Designing a nanobody against a MerR regulatory protein

The target, a MerR regulatory protein from Cyanobacteriota: MLKIGEAAAKSGLPVKTIRYYDDIGLLAPTVERSQSGYRLFLPQVVDRLAFIKRAQSLGLSLEEVKEILAVHDRGVLPCETVKGQIQDKIAQITEQIEQLNTLRTELQSVLSQWQEPAPEFVETTICPNLEAKRSF

The starting nanobody: QVQLVESGGGLVQAEGSLRLSCLVSGDIDDLDEVGWYRQAPGKQREFVARIDDLDRTWYADSVRGRFTISKDNSKKTLYLQMGSLQPEDTAVYYCRLDDEYDYWGQGTQVTVSS

The two are predicted to dock like this:
């Protein structure tokens, strides 16, 4: 059994991070409490923490990681669950890329149409180059 | 640097009550894993109670049902409510912050007279 400081040293994660993962139920099958309330970890927690780190580096949320670990803890390889979550993440990123490309095109269009407004337009506009109904 | 300062000790008669406080000061965010220990004359220091970051509690069998540990993160203060005190509860009581750190207070004397 490992104390939390040993689990932190072997995993490269801060003690507060390991405590938080336990608090939200990610480490449950690998953790128990002593009679005086210290956390004691099975050695397998090190590989479990490494998996959590890897999954988060790929952009999976802690809720998605919890789902993966729940399948694993039932004695089933979670590869189909992981594949589905990665496919969903790729779709989300692809949509975000398209939205950012649209925004970039809009900004380029604003600059390509940029004109120097007459000073008196301050009375009727904030910035004519950004307003939907342009007045120059 | 973290400092732990106990207070609230003193002389009390058997079956009485006492409330200990431990003020934690210094470079620390929250009281995540904290507890109370005691040392009677001529004996080894022993565990009394522990409370974690989710307010789960553990007690030594000798104090279970008589003592209550609590904390207030906004005041960075740990408490021990001691009830039904007996002469065998006479000891120096120490607060401890341990998990990531291993800090001890200087202790406060509790004396229970018969």
């Amino acid at each position: 059994m490992l104390k939390i400081g040993e689990a932190a040293a072997k995993s490269g994660l801060p003690v507060k991070t390991i405590r938080y993962y336990d608090d939200i139920g990610l480490l449950a099958p690998t953790v128990e409490r002593s009679q005086s309330g210290y956390r004691l970890f099975l050695p397998q927690v090190v590989d479990r923490l490494a998996f959590i780190k890897r999954a988060q580096s790929l952009g999976l949320s802690l809720e998605e990681v919890k789902e993966i670990l729940a399948v694993h803890d039932r004695g089933v390889l979670p590869c189909e669950t992981v594949k589905g979550q990665i496919q969903d993440k790729i779709a989300q990123i692809t949509e975000q890329i398209e939205q950012l490309n649209t925004l970039r095109t809009e900004l380029q269009s604003v600059l390509s149409q940029w004109q120097e407004p007459a000073p008196e337009f301050v009375e009727t506009t904030i910035c004519p180059n950004l307003e939907a109904k342009r007045s120059f | 640097q973290v400092q732990l300062v106990e207070s609230g000790g003193g002389l009390v008669q058997a079956e009485g009550s006492l409330r200990l406080s431990c003020l934690v000061s210094g470079d620390i965010d929250d009281l995540d894993e904290v507890g109370w220990y005691r040392q009677a004359p001529g004996k080894q220091r022993e565990f009394v109670a522990r409370i974690d970051d989710l307010d789960r509690t553990w007690y030594a069998d000798s104090v279970r049902g008589r003592f209550t540990i609590s904390k207030d993160n906004s005041k960075k203060t740990l408490y021990l409510q001691m009830g039904s005190l007996q002469p065998e509860d006479t000891a120096v009581y120490y607060c401890r912050l341990d998990d990531e750190y291993d800090y001890w207070g200087q202790g406060t004397q509790v004396t229970v007279s018969s």

The site combines a helical surface, bearing the target's Val15, Lys16, Arg19 and Asp23, with a strand-and-loop stretch from Arg33 to Arg39. It is rich in positive charge, and the nanobody meets it with largely acidic binding loops (CDRs). Residues are numbered sequentially along each chain, not by an antibody scheme. All structures and binding effects here are computed, not measured. Each round mutates the nanobody and compares the result with the working design, the best so far.

1. What happens with L54Y, which puts an aromatic ring in place of a CDR2 leucine resting against the target's Asp23? The variant is expected to be a much weaker binder. It has no reliable modelled pose, so crowding by the ring is only a possible explanation.

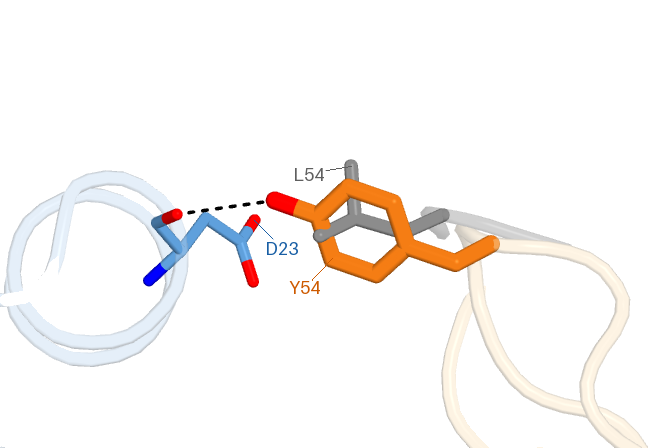
L54Y beside the target's Asp23, with the old side chain gray, the new one orange and target residues blue. In every panel, a dashed line is a polar contact in that particular model; some don't hold up in repeat predictions, and the text doesn't count them.

2. How does L54P+R56T fare? Leu54 touches the target's Asp23, while Arg56 forms a salt bridge to it and lies near the target's like-charged Arg33 and Arg39. The pair underperforms badly in silico, with no dependable pose. Proline may distort the loop, and threonine cannot keep the salt bridge.

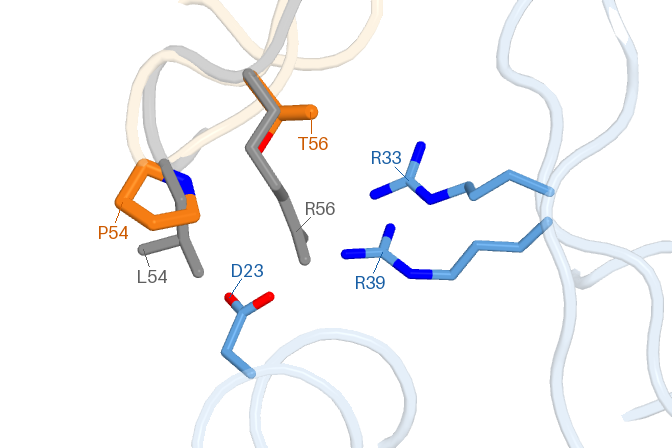
L54P+R56T laid onto the earlier pose, with the target's Asp23, Arg33 and Arg39.

3. Could L54R+W58Y help, offering a positive charge where Leu54 meets the target's Asp23 and a smaller ring where Trp58 lies on its Arg33 and Gly37? Binding is predicted to weaken sharply. The placement is too uncertain to show which mutation is responsible.

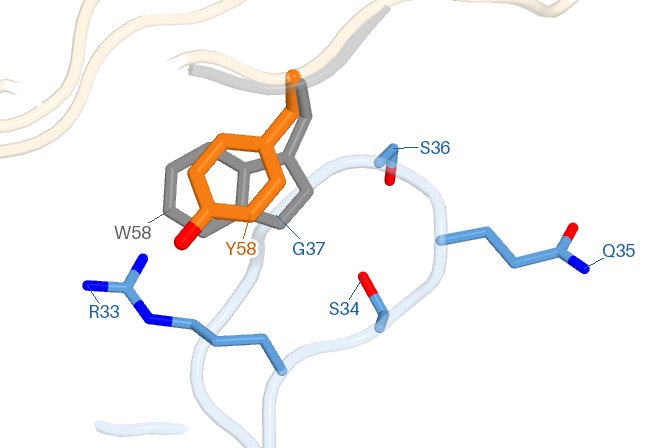
W58Y laid onto the earlier pose, with the target's Arg33 through Gly37.

4. What about reversing charges with R50D+R96E? Arg50 sits near the target's Arg33, hydrogen-bonds to the Gly37 backbone and packs against Gly37 and Tyr38, while Arg96 hydrogen-bonds to that same tyrosine. This variant underperforms in silico and finds no trustworthy pose. Extra negative charge alone does not seem to be enough, even on a basic surface.

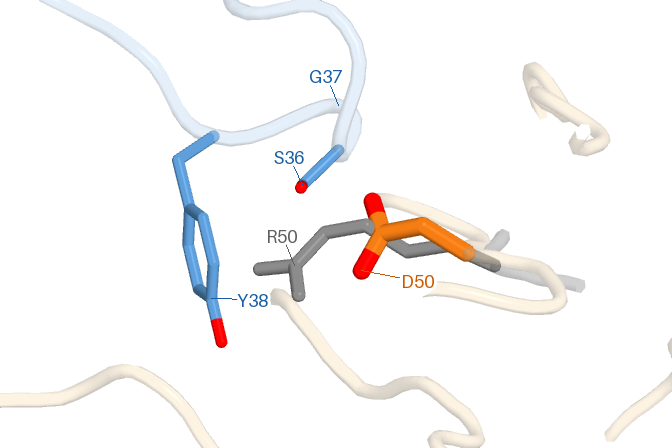
R50D with the target's Ser36, Gly37 and Tyr38.

5. What does R50Y+E100Y do, replacing that same Arg50 and the CDR3 glutamate that touches the target's Val15? It outperforms the starting nanobody in silico and becomes the working design. Tyr50 lies along the target's Ser36, Gly37 and Tyr38, and Tyr100 covers its Ala8 and Val15. The nanobody's Asp98 gains a backbone hydrogen bond to the target's Arg19, though Tyr37 and Arg96 lose their bonds to its Tyr38. Broader packing and less repulsion from the target's Arg33 may both contribute.

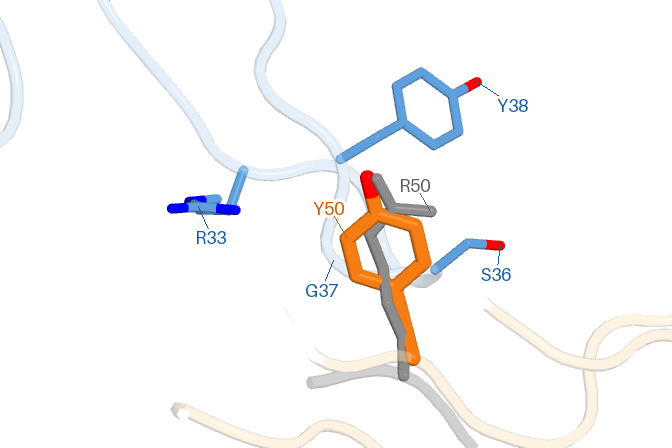
R50Y with the target's Arg33, Ser36, Gly37 and Tyr38.

6. Where does D52I+L54N lead, given that Asp52 packs and pairs with the target's Arg33 and Leu54 leans on its Asp23? A far weaker binder is expected, and no convincing pose emerges. Isoleucine cannot balance an arginine's charge, but the change at 54 could matter as much.

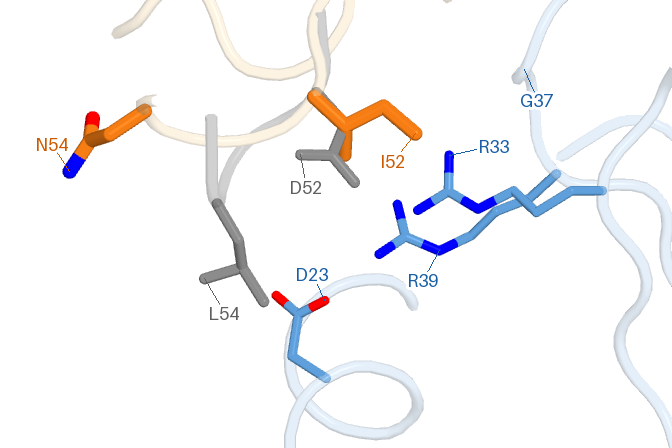
D52I+L54N laid onto the earlier pose, with the target's Asp23, Arg33, Gly37 and Arg39.

7. Does one extra methylene matter in D53E, where Asp53 forms a salt bridge with the target's Arg39 near its like-charged Asp23? The mutation is predicted to strengthen binding and joins the working design. Glu53 keeps the bridge and packs against the target's Arg19 and Asp23, while the nanobody's Asp52 loses its packing on Arg33. The longer reach probably adds contact without sacrificing charge pairing.

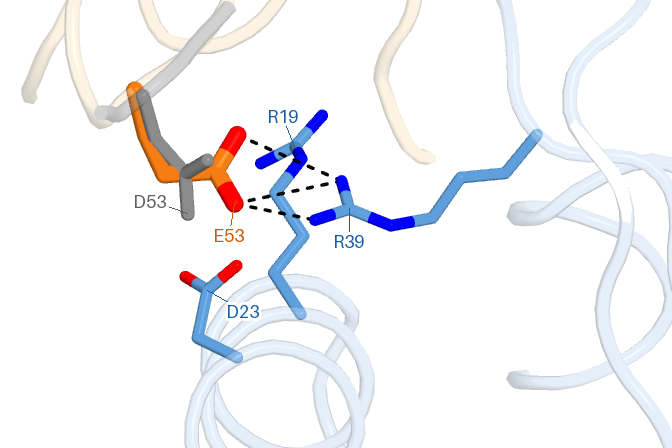
D53E with the target's Arg19, Asp23 and Arg39.

8. What follows from W58G+Y100K? Trp58 covers the target's Arg33 and Gly37, and Tyr100 now covers its Ala8, Ala9 and Val15. The pair is predicted to weaken binding. Gly58 makes no lasting contact, Lys100 only grazes the target's Gly5 and Val15, and the nanobody's Glu33 loses its bridge to Arg33. Lost aromatic packing is the likely cost, though its division between the positions is unknown.

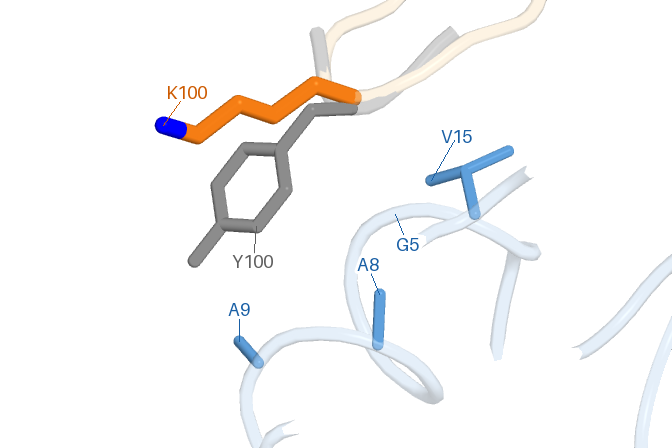
Y100K with the target's Gly5, Ala8, Ala9 and Val15.

9. How does D98V affect a CDR3 residue whose backbone hydrogen-bonds to the target's Arg19? It performs about the same in silico and is not kept. Val98 retains the bond, which needs no particular side chain, although the nanobody's Glu33 loses its bridge to the target's Arg33.

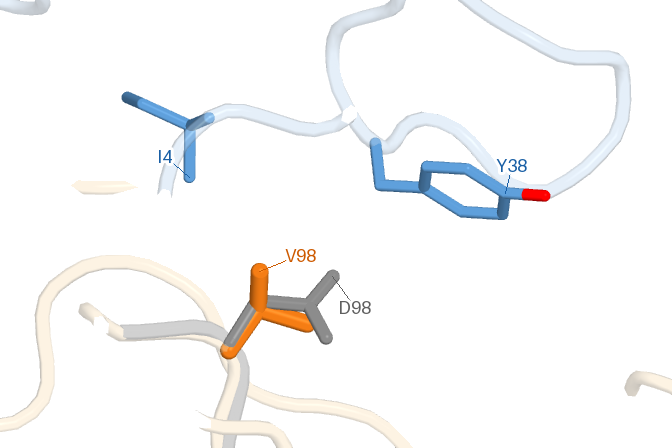
D98V with the target's Ile4 and Tyr38.

10. And D55G+D98V, which also replaces an aspartate with no steady hold on the target? Predicted binding is essentially unchanged, so the working design stays. Gly55 makes no stable contact either, and the rest mirrors round 9, suggesting that the side chain at 55 contributes little.

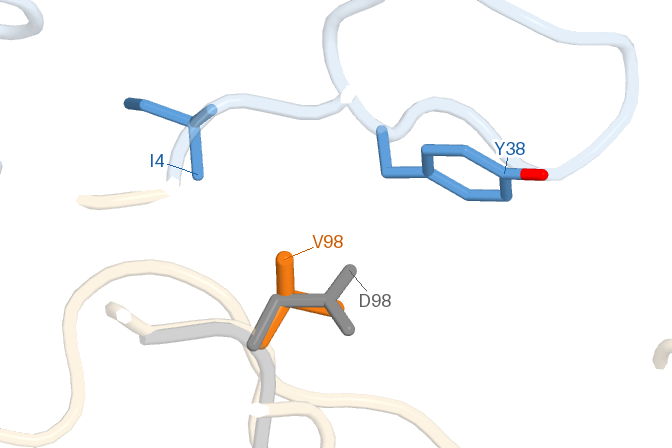
D98V, from the double mutant, with the target's Ile4 and Tyr38.

11. Would L54Q suit the target's Asp23, offering a polar amide where leucine simply packs? The variant is expected to be a weaker binder. Gln54 does hydrogen-bond to Asp23, but that bond may not repay the loss of leucine's fit and the cost of shedding water.

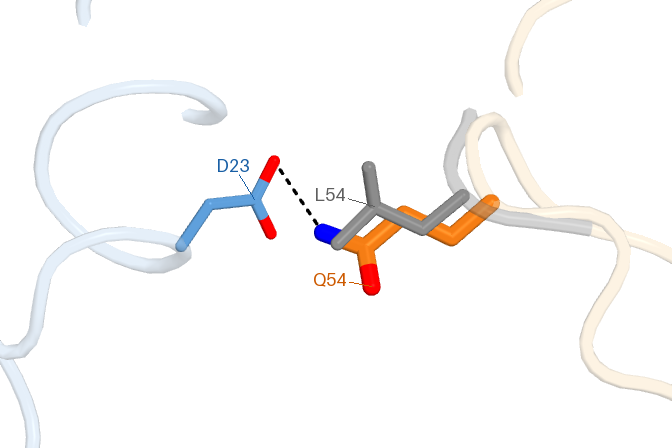
L54Q with the target's Asp23.

12. What comes of D52T+L54M, changing the partner of the target's Arg33 and the leucine against its Asp23? It underperforms heavily in silico. Thr52 only brushes Arg33, and Met54 has no steady contact. The nanobody's Glu33 and Glu53 also lose interactions with the target's Arg19, and Arg56 loses its bridge to Asp23, so the disruption appears to spread to neighbors.

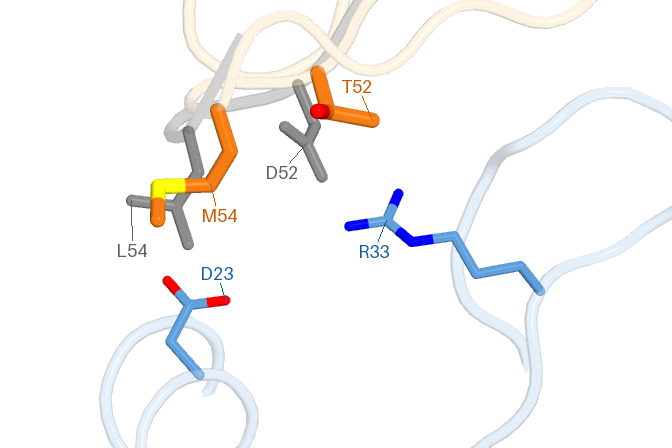
D52T+L54M with the target's Asp23 and Arg33.

13. What is the effect of D102A, at a CDR3 aspartate that forms a salt bridge with the target's Lys3? The variant is expected to bind about as well and is not adopted. Ala102 has no stable contact, which suggests the bridge is worth little, perhaps because water competes for it.

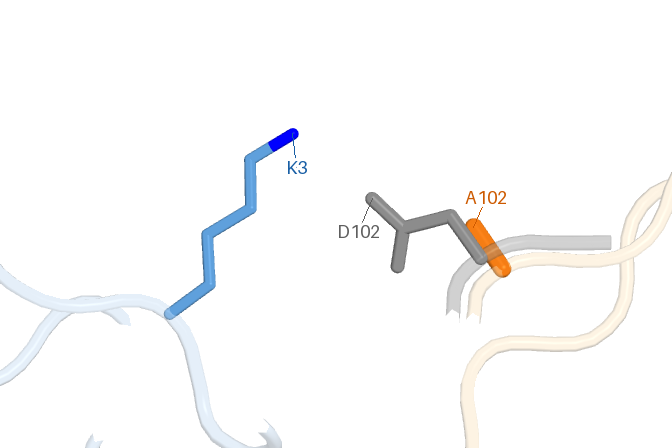
D102A with the target's Lys3.

14. How about D99T+D102I, replacing aspartates paired with the target's Arg19 and Lys3, respectively? The prediction is for greatly weakened binding. Thr99 merely skims the target's Ile4, Gly5, Val15 and Arg19, and Ile102 skims Lys3. The target's Arg33 also trades its bridge with the nanobody's Glu33 for a hydrogen bond with Tyr50. Since alanine was tolerated at 102, losing Asp99 is the likelier cause, though isoleucine may carry its own cost.

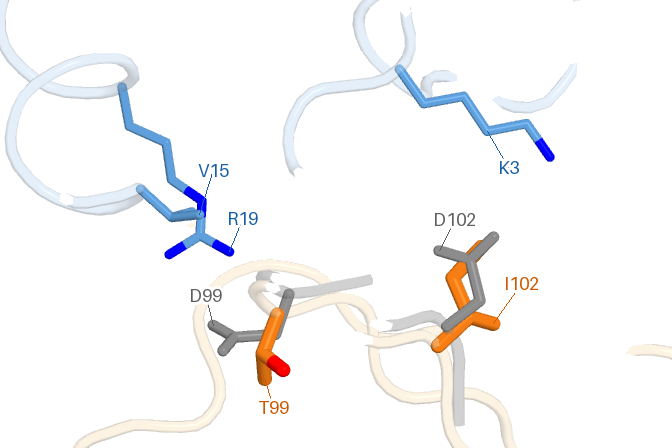
D99T+D102I with the target's Lys3, Val15 and Arg19.

15. What does D30T+D98Y bring, when Asp30 in CDR1 pairs with the target's Lys16 and Asp98 holds its Arg19 through the backbone? The pair outperforms the working design in silico and takes its place. Thr30 hydrogen-bonds to Lys16, while Tyr98 keeps the backbone bond and packs against the target's Tyr38. The nanobody's Glu33 swaps its bridge to Arg33 for a bond to the target's Arg39 backbone, and Tyr50 leaves Ser36 and bonds to Arg33. Ring packing, which valine at 98 did not supply, is a plausible benefit, but neither mutation is tested alone.

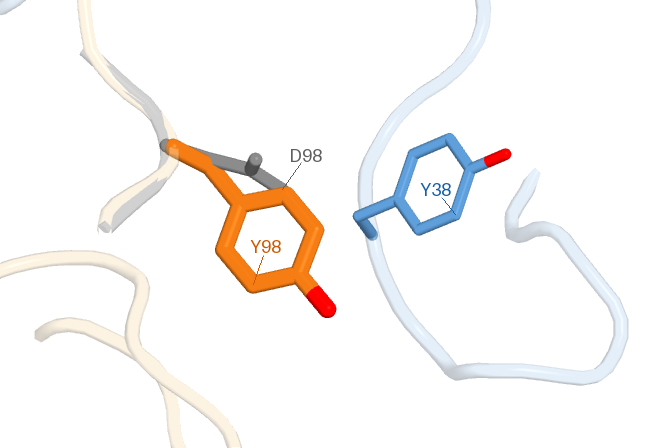
D98Y with the target's Tyr38.

16. What happens with D99G+D102G, now that Asp99 only lightly touches the target's Ile4, Gly5, Val15 and Arg19, while Asp102 still pairs with its Lys3? The variant underperforms in silico. Gly99 keeps the faint contacts, Gly102 loses the bridge, and the nanobody's Glu33 loses its bond to the target's Arg39 backbone. These changes do not clearly explain the result, though glycines might loosen CDR3.

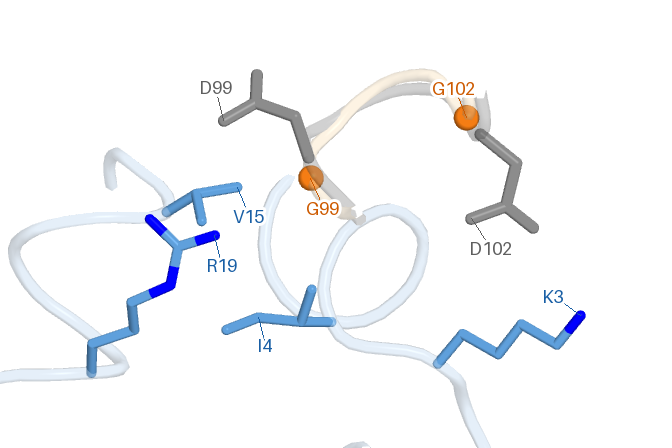
D99G+D102G with the target's Lys3, Ile4, Val15 and Arg19.

17. How does E33Y+Y100I turn out? Glu33 bridges the target's Arg19 and Arg39, with added packing and a backbone bond, and Tyr100 covers its Ala8, Ala9 and Val15. A much weaker binder is expected, with no credible pose. Removing an acid from between arginines is probably costly, but the lost ring at 100 may share the blame.

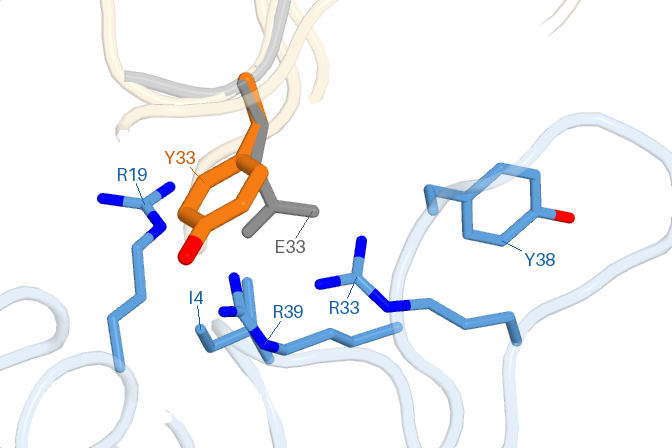
E33Y laid onto the earlier pose, with the target's Ile4, Arg19, Arg33, Tyr38 and Arg39.

The best design overall comes from round 15 and carries D30T+R50Y+D53E+D98Y+E100Y. It has a confidently modelled interface and is expected to be a much stronger binder than the starting nanobody.

Its sequence: QVQLVESGGGLVQAEGSLRLSCLVSGDIDTLDEVGWYRQAPGKQREFVAYIDELDRTWYADSVRGRFTISKDNSKKTLYLQMGSLQPEDTAVYYCRLYDYYDYWGQGTQVTVSS

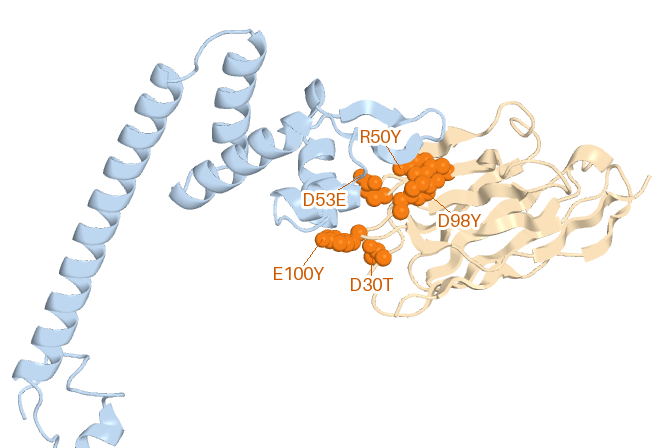
The final complex, with the target pale blue, the nanobody pale orange and the side chains that differ from the start as orange spheres.

Against this target, the predictions favor acids placed at the basic residues: the nanobody's Asp32 at Lys16 and Arg19, Glu33 and the long-reaching Glu53 at Arg19 and Arg39, and Asp52 at Arg33. They favor aromatic rings on the surrounding surface, with the nanobody's Tyr50, Trp58 and Tyr98 along the target's Arg33 to Tyr38 stretch and Tyr100 on its Ala8, Ala9 and Val15. Several of these preferences rest on paired mutations, and Asp32 is never varied.

Beside the target's Asp23, the predictions favor keeping the nanobody's Leu54, supported by Arg56. Every variant that replaces this leucine underperforms in silico, even one that gains a hydrogen bond. Position 55 and the salt bridge from 102 look more dispensable. The predictions argue against stripping the central acids or aromatic rings, replacing Asp99 and Asp102 together, or adding negative charge without regard to fit.